# Designing an antibody against a mite cystatin

How can an antibody grip a surface crowded with charges of both signs? The target, a cystatin domain-containing protein from spider mites (Tetranychidae), presents a helix mixing acidic, basic and small nonpolar residues, flanked by loops bearing glutamates. Covering such groups strips away water, so they generally need polar partners in return.

The effects described here come from a structural model: both structures and outcomes are plausible predictions, unverified by experiment.

Target sequence: MPMLCGGWGQTKDADDLTHRIVAQVKPELERKLNREFEQLSAVSYKSQIVNGTNYLIKAKASDDEHVHIRVHLPIRSEEASLVNHKDKVPPSDELEVF

Starting antibody Fv: VH: EVKLLESGGGLVKPGGSLKLSCTASGIILPNLSMSWVRQIPEKRLEWVASISKDGKTNYPDSVAGRFTISRDNVRNILYLQMSSLRSEDTALYYCARNRSLSYWGQGTLVTVSS VL: DIVMTQAAFSNPVTLGTSASISCRSTKSLRSSDGFNSLYWYLQKPGQSPQLLIYQLYGRGSGVPNRFSSSGSGTDFTLRISRVEAEDVGVYYCAQGLNGRVTFGGGTKLEIK

Predicted starting complex, target first:
Amino acid sequence: MPMLCGGWGQTKDADDLTHRIVAQVKPELERKLNREFEQLSAVSYKSQIVNGTNYLIKAKASDDEHVHIRVHLPIRSEEASLVNHKDKVPPSDELEVF
Amino acid sequence: EVKLLESGGGLVKPGGSLKLSCTASGIILPNLSMSWVRQIPEKRLEWVASISKDGKTNYPDSVAGRFTISRDNVRNILYLQMSSLRSEDTALYYCARNRSLSYWGQGTLVTVSS
Amino acid sequence: DIVMTQAAFSNPVTLGTSASISCRSTKSLRSSDGFNSLYWYLQKPGQSPQLLIYQLYGRGSGVPNRFSSSGSGTDFTLRISRVEAEDVGVYYCAQGLNGRVTFGGGTKLEIK
Repeated sequence: MPMLCGGWGQTKDADDLTHRIVAQVKPELERKLNREFEQLSAVSYKSQIVNGTNYLIKAKASDDEHVHIRVHLPIRSEEASLVNHKDKVPPSDELEVF
Repeated sequence: EVKLLESGGGLVKPGGSLKLSCTASGIILPNLSMSWVRQIPEKRLEWVASISKDGKTNYPDSVAGRFTISRDNVRNILYLQMSSLRSEDTALYYCARNRSLSYWGQGTLVTVSS
Repeated sequence: DIVMTQAAFSNPVTLGTSASISCRSTKSLRSSDGFNSLYWYLQKPGQSPQLLIYQLYGRGSGVPNRFSSSGSGTDFTLRISRVEAEDVGVYYCAQGLNGRVTFGGGTKLEIK
């Protein structure tokens, strides 16, 4: 059987780590969007093993709006960095790699 | 840069009323909540009112029925109407922006004394 | 309401060393949406409070990464690595669950 080469995993429900990541990157996301979020909470995510871990996180901003966030968590670091984002995403949209 | 400026504090007798104002400048944020927090000098902080983006208000039991928070979204001004004031309401009153209280003003002093 | 408890003083610290400030709540601060509704504020002498930490893990705007927060259940810790003279002040924890806010009594950080 071929070995998996660090592809993106299945979508999982948010956990304590993804809640932490969303809280960590929220200020940079707010600066990039010139916008403040009253709430931003992780809902689900995909991850990819690289040199560290990439996360693609679906985060709830309101009942009618999600934000999809791409972040990188380096090996042996507790500080994630924001790589890319999509705002104003309908809650029904599936989490897709970008 | 976000700036919050409180005004309207002063000396008032017990049982009296006072209306505080907070003006905001910088980033215009129509979908954020606002709060009032007070501090007795050299003592702890106490939250006293919040208004959500949708206009919902919330108060602790210590001021419920006596304080009313309101907002003029056109002028971007936050108000705190205080009535039936007591000596224990004497404090420095701050306004603060959003649920995390990310930005605080400098405060306006309210003194309730006979 | 949820009570937040802090010691009034931390041990005085030497510049460049680490400090820890504890905070306890009478109930879990985990919201129904799964985030932790714990906040830390610093009030420097003569100044208004400023946000340091939101939702247990996030740093406020302009807050350096030598400030971090951790905790579980009802026990929380603010950690300050490489303490600087500008870190002097009173540190407040707070909870914001269910649209209500309560603050701890504050912990004064002093430099030796």

HC and LC mark the antibody's heavy and light chains, each numbered sequentially; residues without a chain label belong to the target. Each design edits the template, meaning the best design so far, and is compared with it.

## Design 1: HC N98Y + LC R30Y

Problem: HC Asn98 in CDR-H3 grazes Glu36 and Glu38, while LC Arg30 in CDR-L1 forms a salt bridge with Asp16. What do two tyrosines do?

Solution: The pair is computed to be strongly unfavorable, and no reliable pose emerges. Tyrosine cannot supply a salt bridge, though added bulk in CDR-H3 could also be responsible.

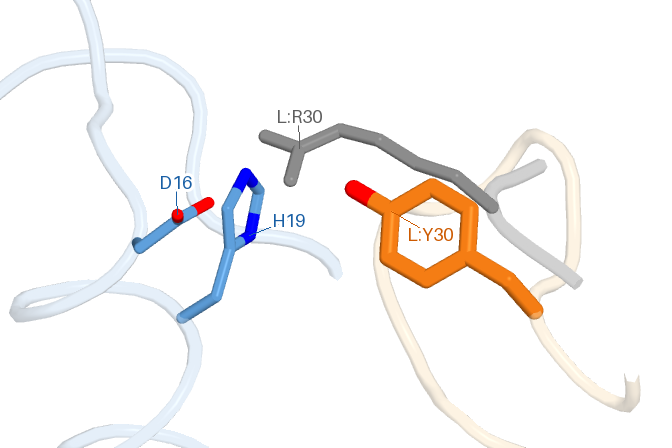
LC R30Y near Asp16 and His19, with the old side chain gray, the new one orange and target residues blue. The close-ups each come from a single predicted structure, whose polar contacts are dashed; the text follows the consensus of the predictions, so the two can differ.

## Design 2: HC L32F + LC R30S

Problem: HC Leu32 in CDR-H1 rests against Glu36 and Glu38, and LC Arg30 pairs with Asp16. How does enlarging one and shortening the other fare?

Solution: This is predicted to be severely damaging, leaving the binding mode uncertain. Losing LC Arg30 again casts suspicion on the missing salt bridge, but neither design isolates it.

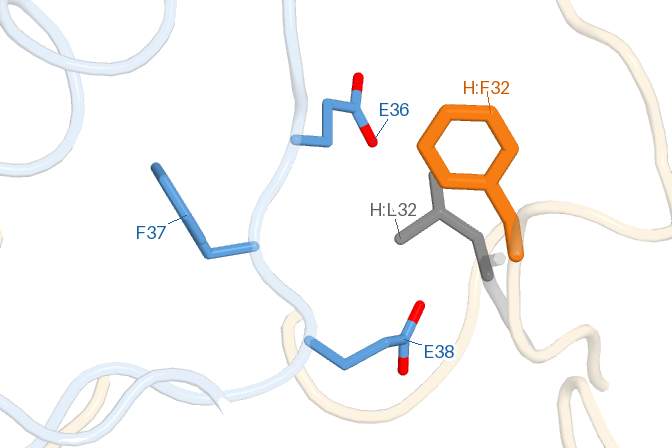
HC L32F, overlaid on the template's pose, with Glu36, Phe37 and Glu38.

## Design 3: HC N31L + HC R99K

Problem: HC Asn31 has no steady target contact. HC Arg99 in CDR-H3 packs against Glu38 and shares a backbone hydrogen bond with it. What follows from leucine and lysine here?

Solution: The result is computed to be unfavorable, without a dependable pose. Lysine keeps the charge, so its different shape or a poorly buried leucine may be at fault.

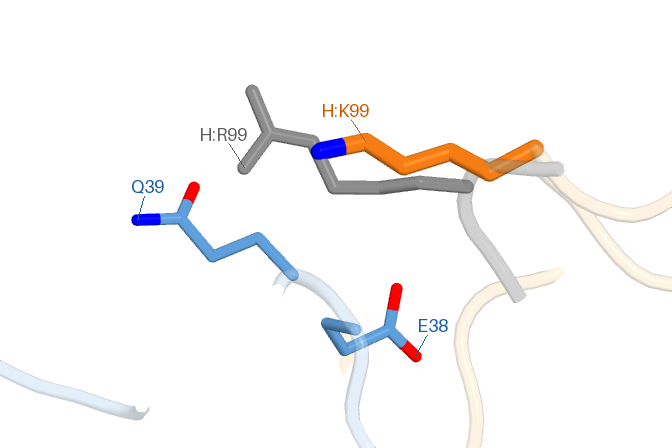
HC R99K beside Glu38 and Gln39.

## Design 4: HC L32F + LC D33N

Problem: HC Leu32 contacts Glu36 and Glu38; LC Asp33 brushes His19, Gln39, Ser41 and Ala42. What if the first becomes aromatic and the second neutral?

Solution: The model predicts a highly damaging effect and cannot place the antibody with confidence. The old contacts do not reveal which edit matters.

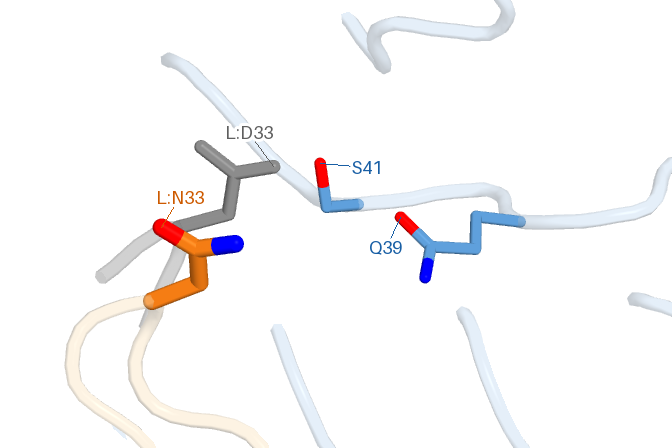
LC D33N beside Gln39 and Ser41.

## Design 5: HC R99H

Problem: HC Arg99 meets Glu38 through packing and a backbone hydrogen bond. How does histidine compare?

Solution: It is predicted to be tolerated, with little net change, and the template stays. HC His99 only skims Glu38, but LC Arg30 gains a hydrogen bond to His19 and LC Phe35 packs against Ser41, perhaps compensating. Arginine appears dispensable here.

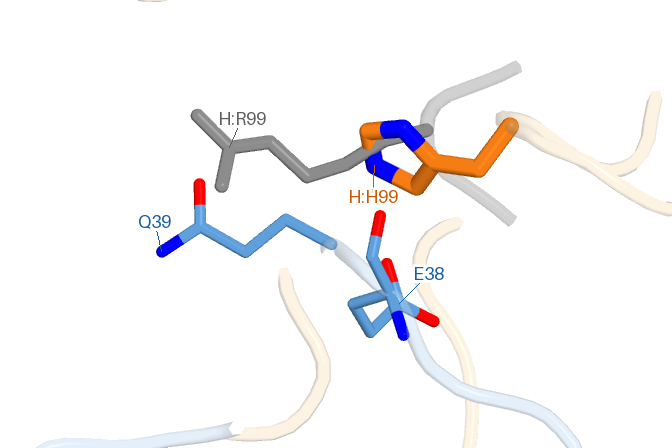
HC R99H beside Glu38 and Gln39.

## Design 6: LC G34S + LC Y54K

Problem: LC Gly34 lightly touches His19. Framework residue LC Tyr54 lies on the helix at Ala23, Lys26 and Pro27, hydrogen bonding to the Ala23 backbone. What do serine and lysine bring?

Solution: Together they are computed to be unfavorable, and the pose is unresolved. The new lysine may repel Lys26, or the loop may need glycine's flexibility.

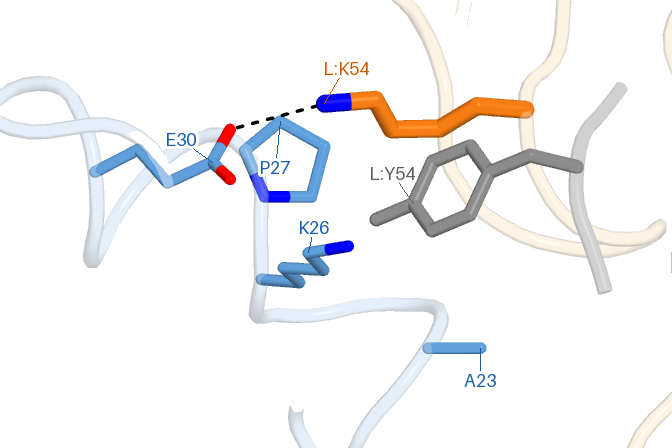
LC Y54K with Ala23, Lys26, Pro27 and Glu30.

## Design 7: HC S33L + LC G58R

Problem: HC Ser33 makes backbone and side-chain hydrogen bonds with Glu38, while LC Gly58 grazes Ala23 and Gln24. What happens when both grow?

Solution: The change is predicted to be very damaging, yielding no trustworthy pose. Leucine lacks serine's hydroxyl, and arginine may crowd the helix; either could explain it.

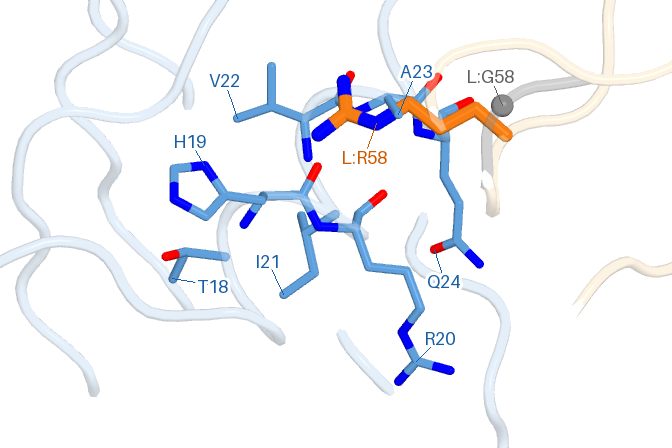
LC G58R, overlaid on the template's pose, with target residues Thr18 through Gln24.

## Design 8: HC R99Q + LC Y54Q

Problem: HC Arg99 sits against Glu38, and LC Tyr54 covers Ala23, Lys26 and Pro27. How do two glutamines perform?

Solution: They are computed to be strongly favorable, and this becomes the template. HC Gln99 keeps the packing and backbone hydrogen bond with Glu38. LC Gln54 trades the ring's contacts for a hydrogen bond to Lys26, and LC Tyr57 gains packing on Ala23. A neutral amide plausibly suits the helix's mixed charges, although the credit cannot be divided between the edits.

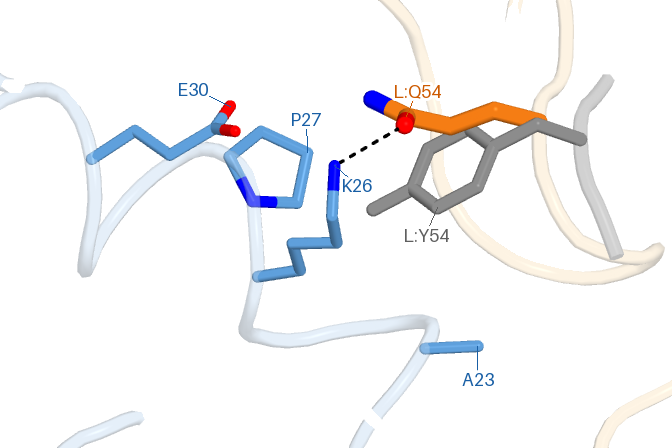
LC Y54Q with Ala23, Lys26, Pro27 and Glu30.

## Design 9: LC Y57E + LC G58W

Problem: In CDR-L2, LC Tyr57 packs against Arg20 and Ala23, and LC Gly58 skims Ala23, Gln24 and Pro27. What do glutamate and tryptophan change?

Solution: A strongly unfavorable effect is computed, with no settled pose. Glutamate could in principle pair with Arg20, but it sacrifices ring packing, and tryptophan probably lacks room against the helix.

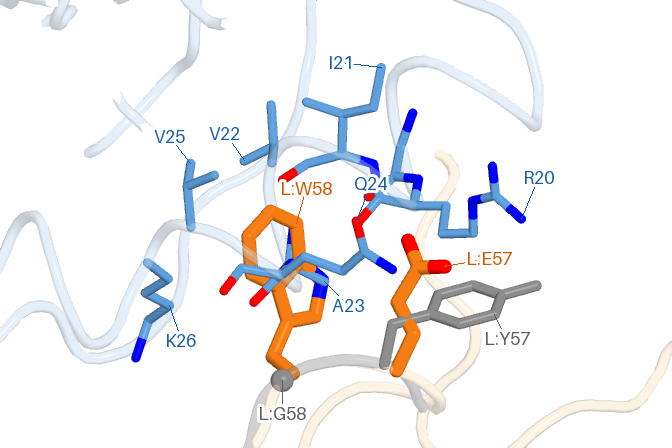
LC Y57E + LC G58W, overlaid on the template's pose, with target residues His19 through Lys26.

## Design 10: LC G34H

Problem: LC Gly34 makes only glancing contact with His19. What does a histidine side chain do there?

Solution: This edit is predicted to be damaging, even though LC His34 packs against His19. The added contact does not explain the loss; CDR-L1 may prefer a backbone shape that comes easily only to glycine.

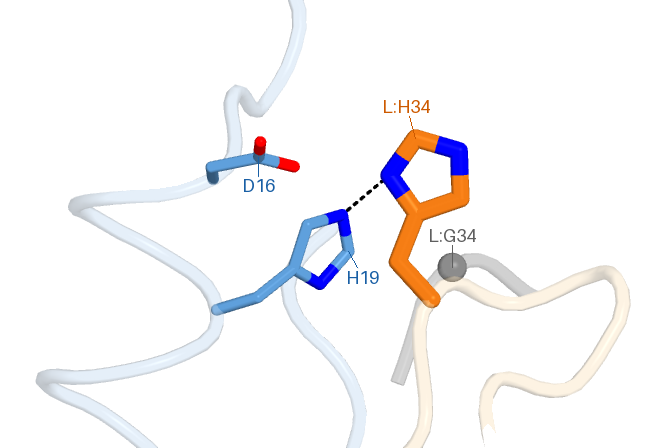
LC G34H near Asp16 and His19.

## Design 11: LC F35T

Problem: LC Phe35 packs against Gln39 and the strand residue Ser41. How does threonine compare?

Solution: The swap is predicted to be advantageous and joins the template. LC Thr35 retains the Ser41 contact and LC Asp33 gains one, although HC Ser33 loses its backbone hydrogen bond to Glu38. A small polar side chain probably lets the loop settle against this polar patch.

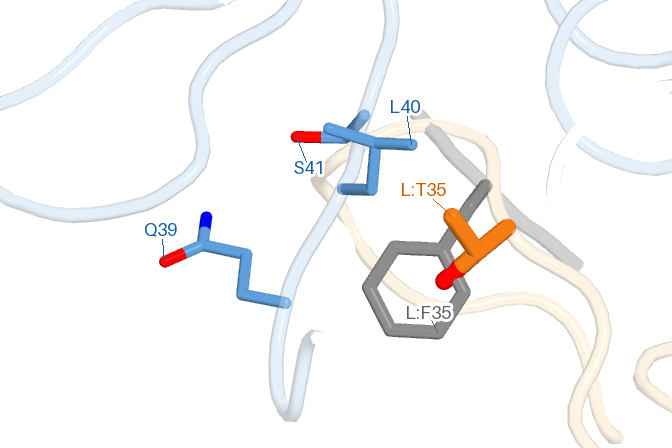
LC F35T with Gln39, Leu40 and Ser41.

## Design 12: HC L29Y + HC Q99D

Problem: HC Leu29 now has no steady target contact, and HC Gln99 packs against Glu38. What is the effect of tyrosine and aspartate?

Solution: The combination is computed to be unfavorable. HC Tyr29 reaches Arg35, HC Asp99 packs and forms a backbone hydrogen bond with Glu38, and HC Leu32 and HC Ser33 regain Glu38 contacts while HC Lys53 loses one. Repulsion between the new aspartate and Glu38 may outweigh the gains.

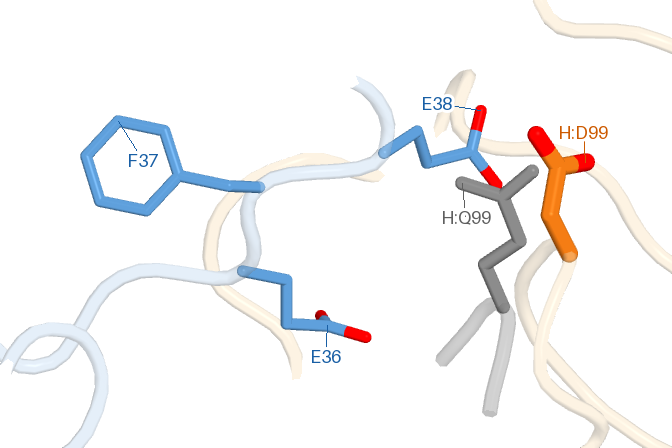
HC Q99D with Glu36, Phe37 and Glu38.

## Design 13: LC R59S

Problem: LC Arg59 in CDR-L2 forms a salt bridge with the loop residue Glu79. What happens with serine?

Solution: This single edit is predicted to be severely damaging. LC Ser59 merely brushes Pro27, and the hydrogen bond from LC Gln54 to Lys26 disappears too. The salt bridge likely anchors this part of the light chain.

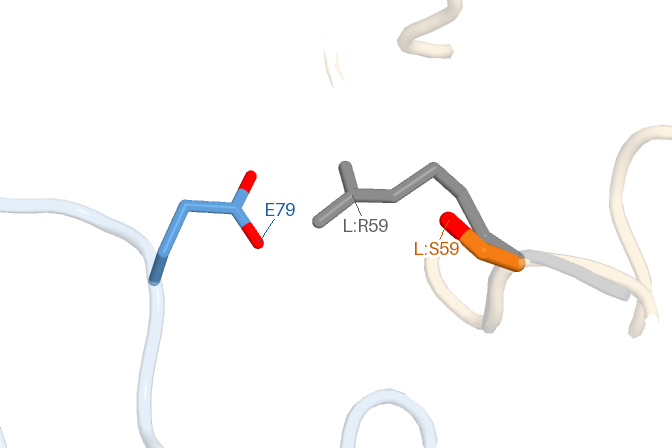
LC R59S near Glu79.

## Design 14: HC K53Y

Problem: HC Lys53 in CDR-H2 packs against Glu38. How does tyrosine fare?

Solution: It is computed to be roughly neutral and is not adopted. HC Tyr53 makes no lasting contact and HC Gln99 loses its Glu38 packing, but HC Leu32 and HC Ser33 pick up contacts with Glu38. Neighbors seem able to share this job.

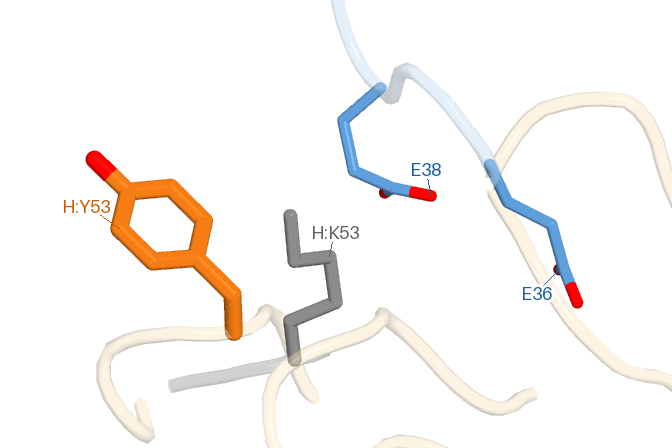
HC K53Y near Glu36 and Glu38.

## Design 15: LC G34L + LC R59W

Problem: LC Gly34 grazes His19, and LC Arg59 pairs with Glu79. What do two large hydrophobic residues achieve?

Solution: They are computed to be highly unfavorable. LC Leu34 packs against His19, LC Trp59 against Gln24 and Glu79, and LC Asn65 hydrogen bonds to Glu79. However, the salt bridge and the bond from LC Gln54 to Lys26 vanish. Packing seems a poor substitute for charge pairing, and replacing glycine may add to the cost.

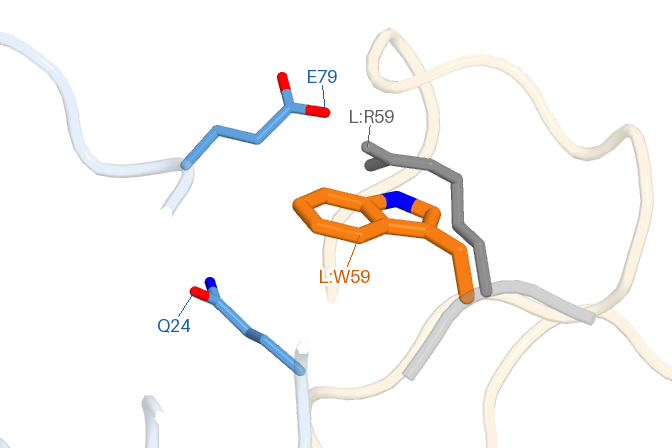
LC R59W with Gln24 and Glu79.

## Design 16: HC L32F + LC S61R

Problem: HC Leu32 now packs only against Glu36, and LC Ser61 barely reaches Arg31 on the helix. What follows from phenylalanine and arginine?

Solution: The pair is predicted to be advantageous and becomes the template. HC Phe32 spreads across Asn34, Arg35 and Glu36, LC Arg61 packs against Arg31 despite their like charges, and HC Lys53 gains a hydrogen bond to the Glu36 backbone. Broader packing may explain the gain, though neither edit is isolated. HC L32F also appears in Designs 2 and 4, so those losses may reflect its partner edits or the earlier template.

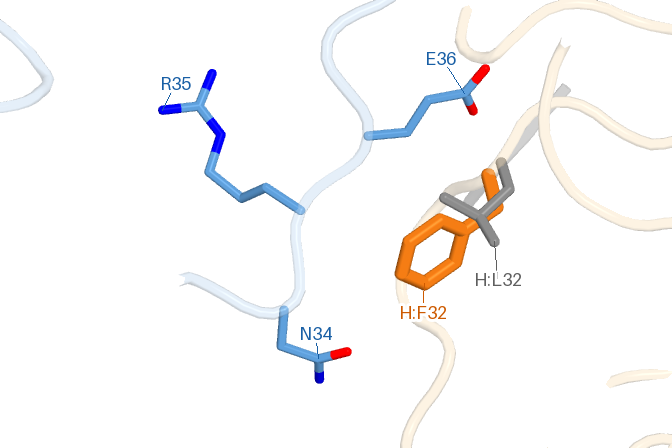
HC L32F with Asn34, Arg35 and Glu36.

## Design 17: HC K53S + LC Y57H

Problem: HC Lys53 hydrogen bonds with Glu36 and Glu38 through backbone groups and packs against Glu38, close to the like-charged Arg35. LC Tyr57 rests on Arg20 and Ala23. How do serine and histidine compare?

Solution: The outcome is computed to be strongly unfavorable. HC Ser53 scarcely touches Glu38. LC His57 keeps the helix contacts and adds Gln24, but LC Gln54 loses a hydrogen bond to Glu30. Since Design 14 tolerates losing the lysine, either it matters more in this template, serine is too small, or the histidine is responsible.

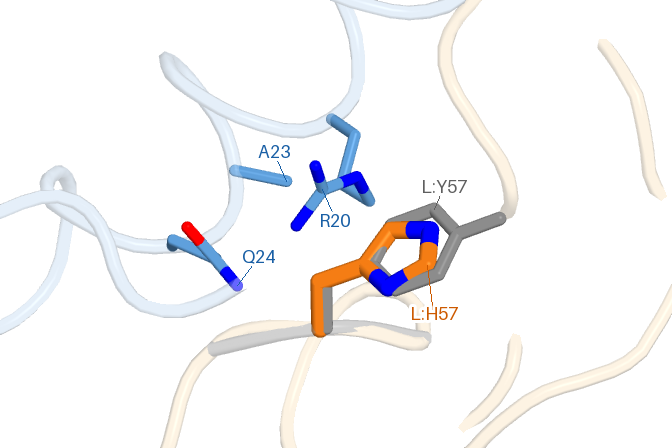
LC Y57H with Arg20, Ala23 and Gln24.

## What this target asks of a binder

Design 16 is the best overall, carrying HC L32F + HC R99Q + LC F35T + LC Y54Q + LC S61R. It is computed to be far more favorable than the start, with a confidently modelled interface.

Final sequence: VH: EVKLLESGGGLVKPGGSLKLSCTASGIILPNFSMSWVRQIPEKRLEWVASISKDGKTNYPDSVAGRFTISRDNVRNILYLQMSSLRSEDTALYYCARNQSLSYWGQGTLVTVSS VL: DIVMTQAAFSNPVTLGTSASISCRSTKSLRSSDGTNSLYWYLQKPGQSPQLLIQQLYGRGRGVPNRFSSSGSGTDFTLRISRVEAEDVGVYYCAQGLNGRVTFGGGTKLEIK

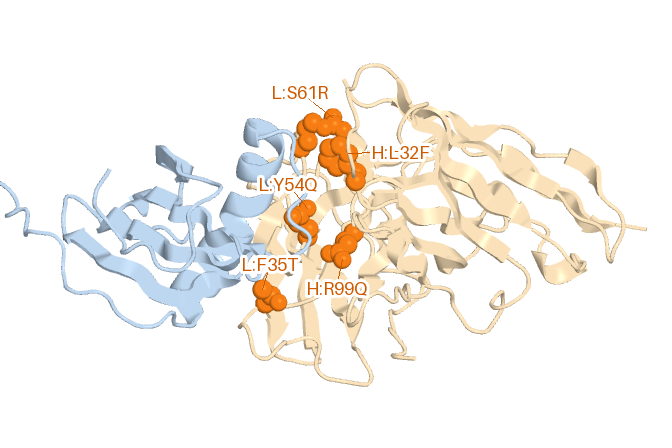
The final complex, with the target pale blue, the antibody pale orange and side chains that differ from the start as orange spheres.

On the light chain, the predictions favor arginines facing acids: LC Arg59 with Glu79 and, less certainly, LC Arg30 with Asp16. Along the helix, they favor neutral amides, with LC Gln54 hydrogen bonding to Glu30 and LC Gln55 to Lys26, supported by LC Tyr57 on Arg20 and Ala23 and LC Arg61 on Arg31. Near Ser41, the small LC Thr35 is preferred to an aromatic ring.

On the heavy chain, the favored design holds the loop from Asn34 to Glu38 with an aromatic HC Phe32 and hydrogen bonds from HC Ser33, HC Lys53 and the neutral HC Gln99.

The predictions argue against removing the salt bridge to Glu79 or enlarging LC Gly34. On evidence from paired edits only, they also discourage bulk at LC Gly58, lysine beside Lys26 and an acid beside Glu38. Extra contacts alone do not ensure a better predicted design.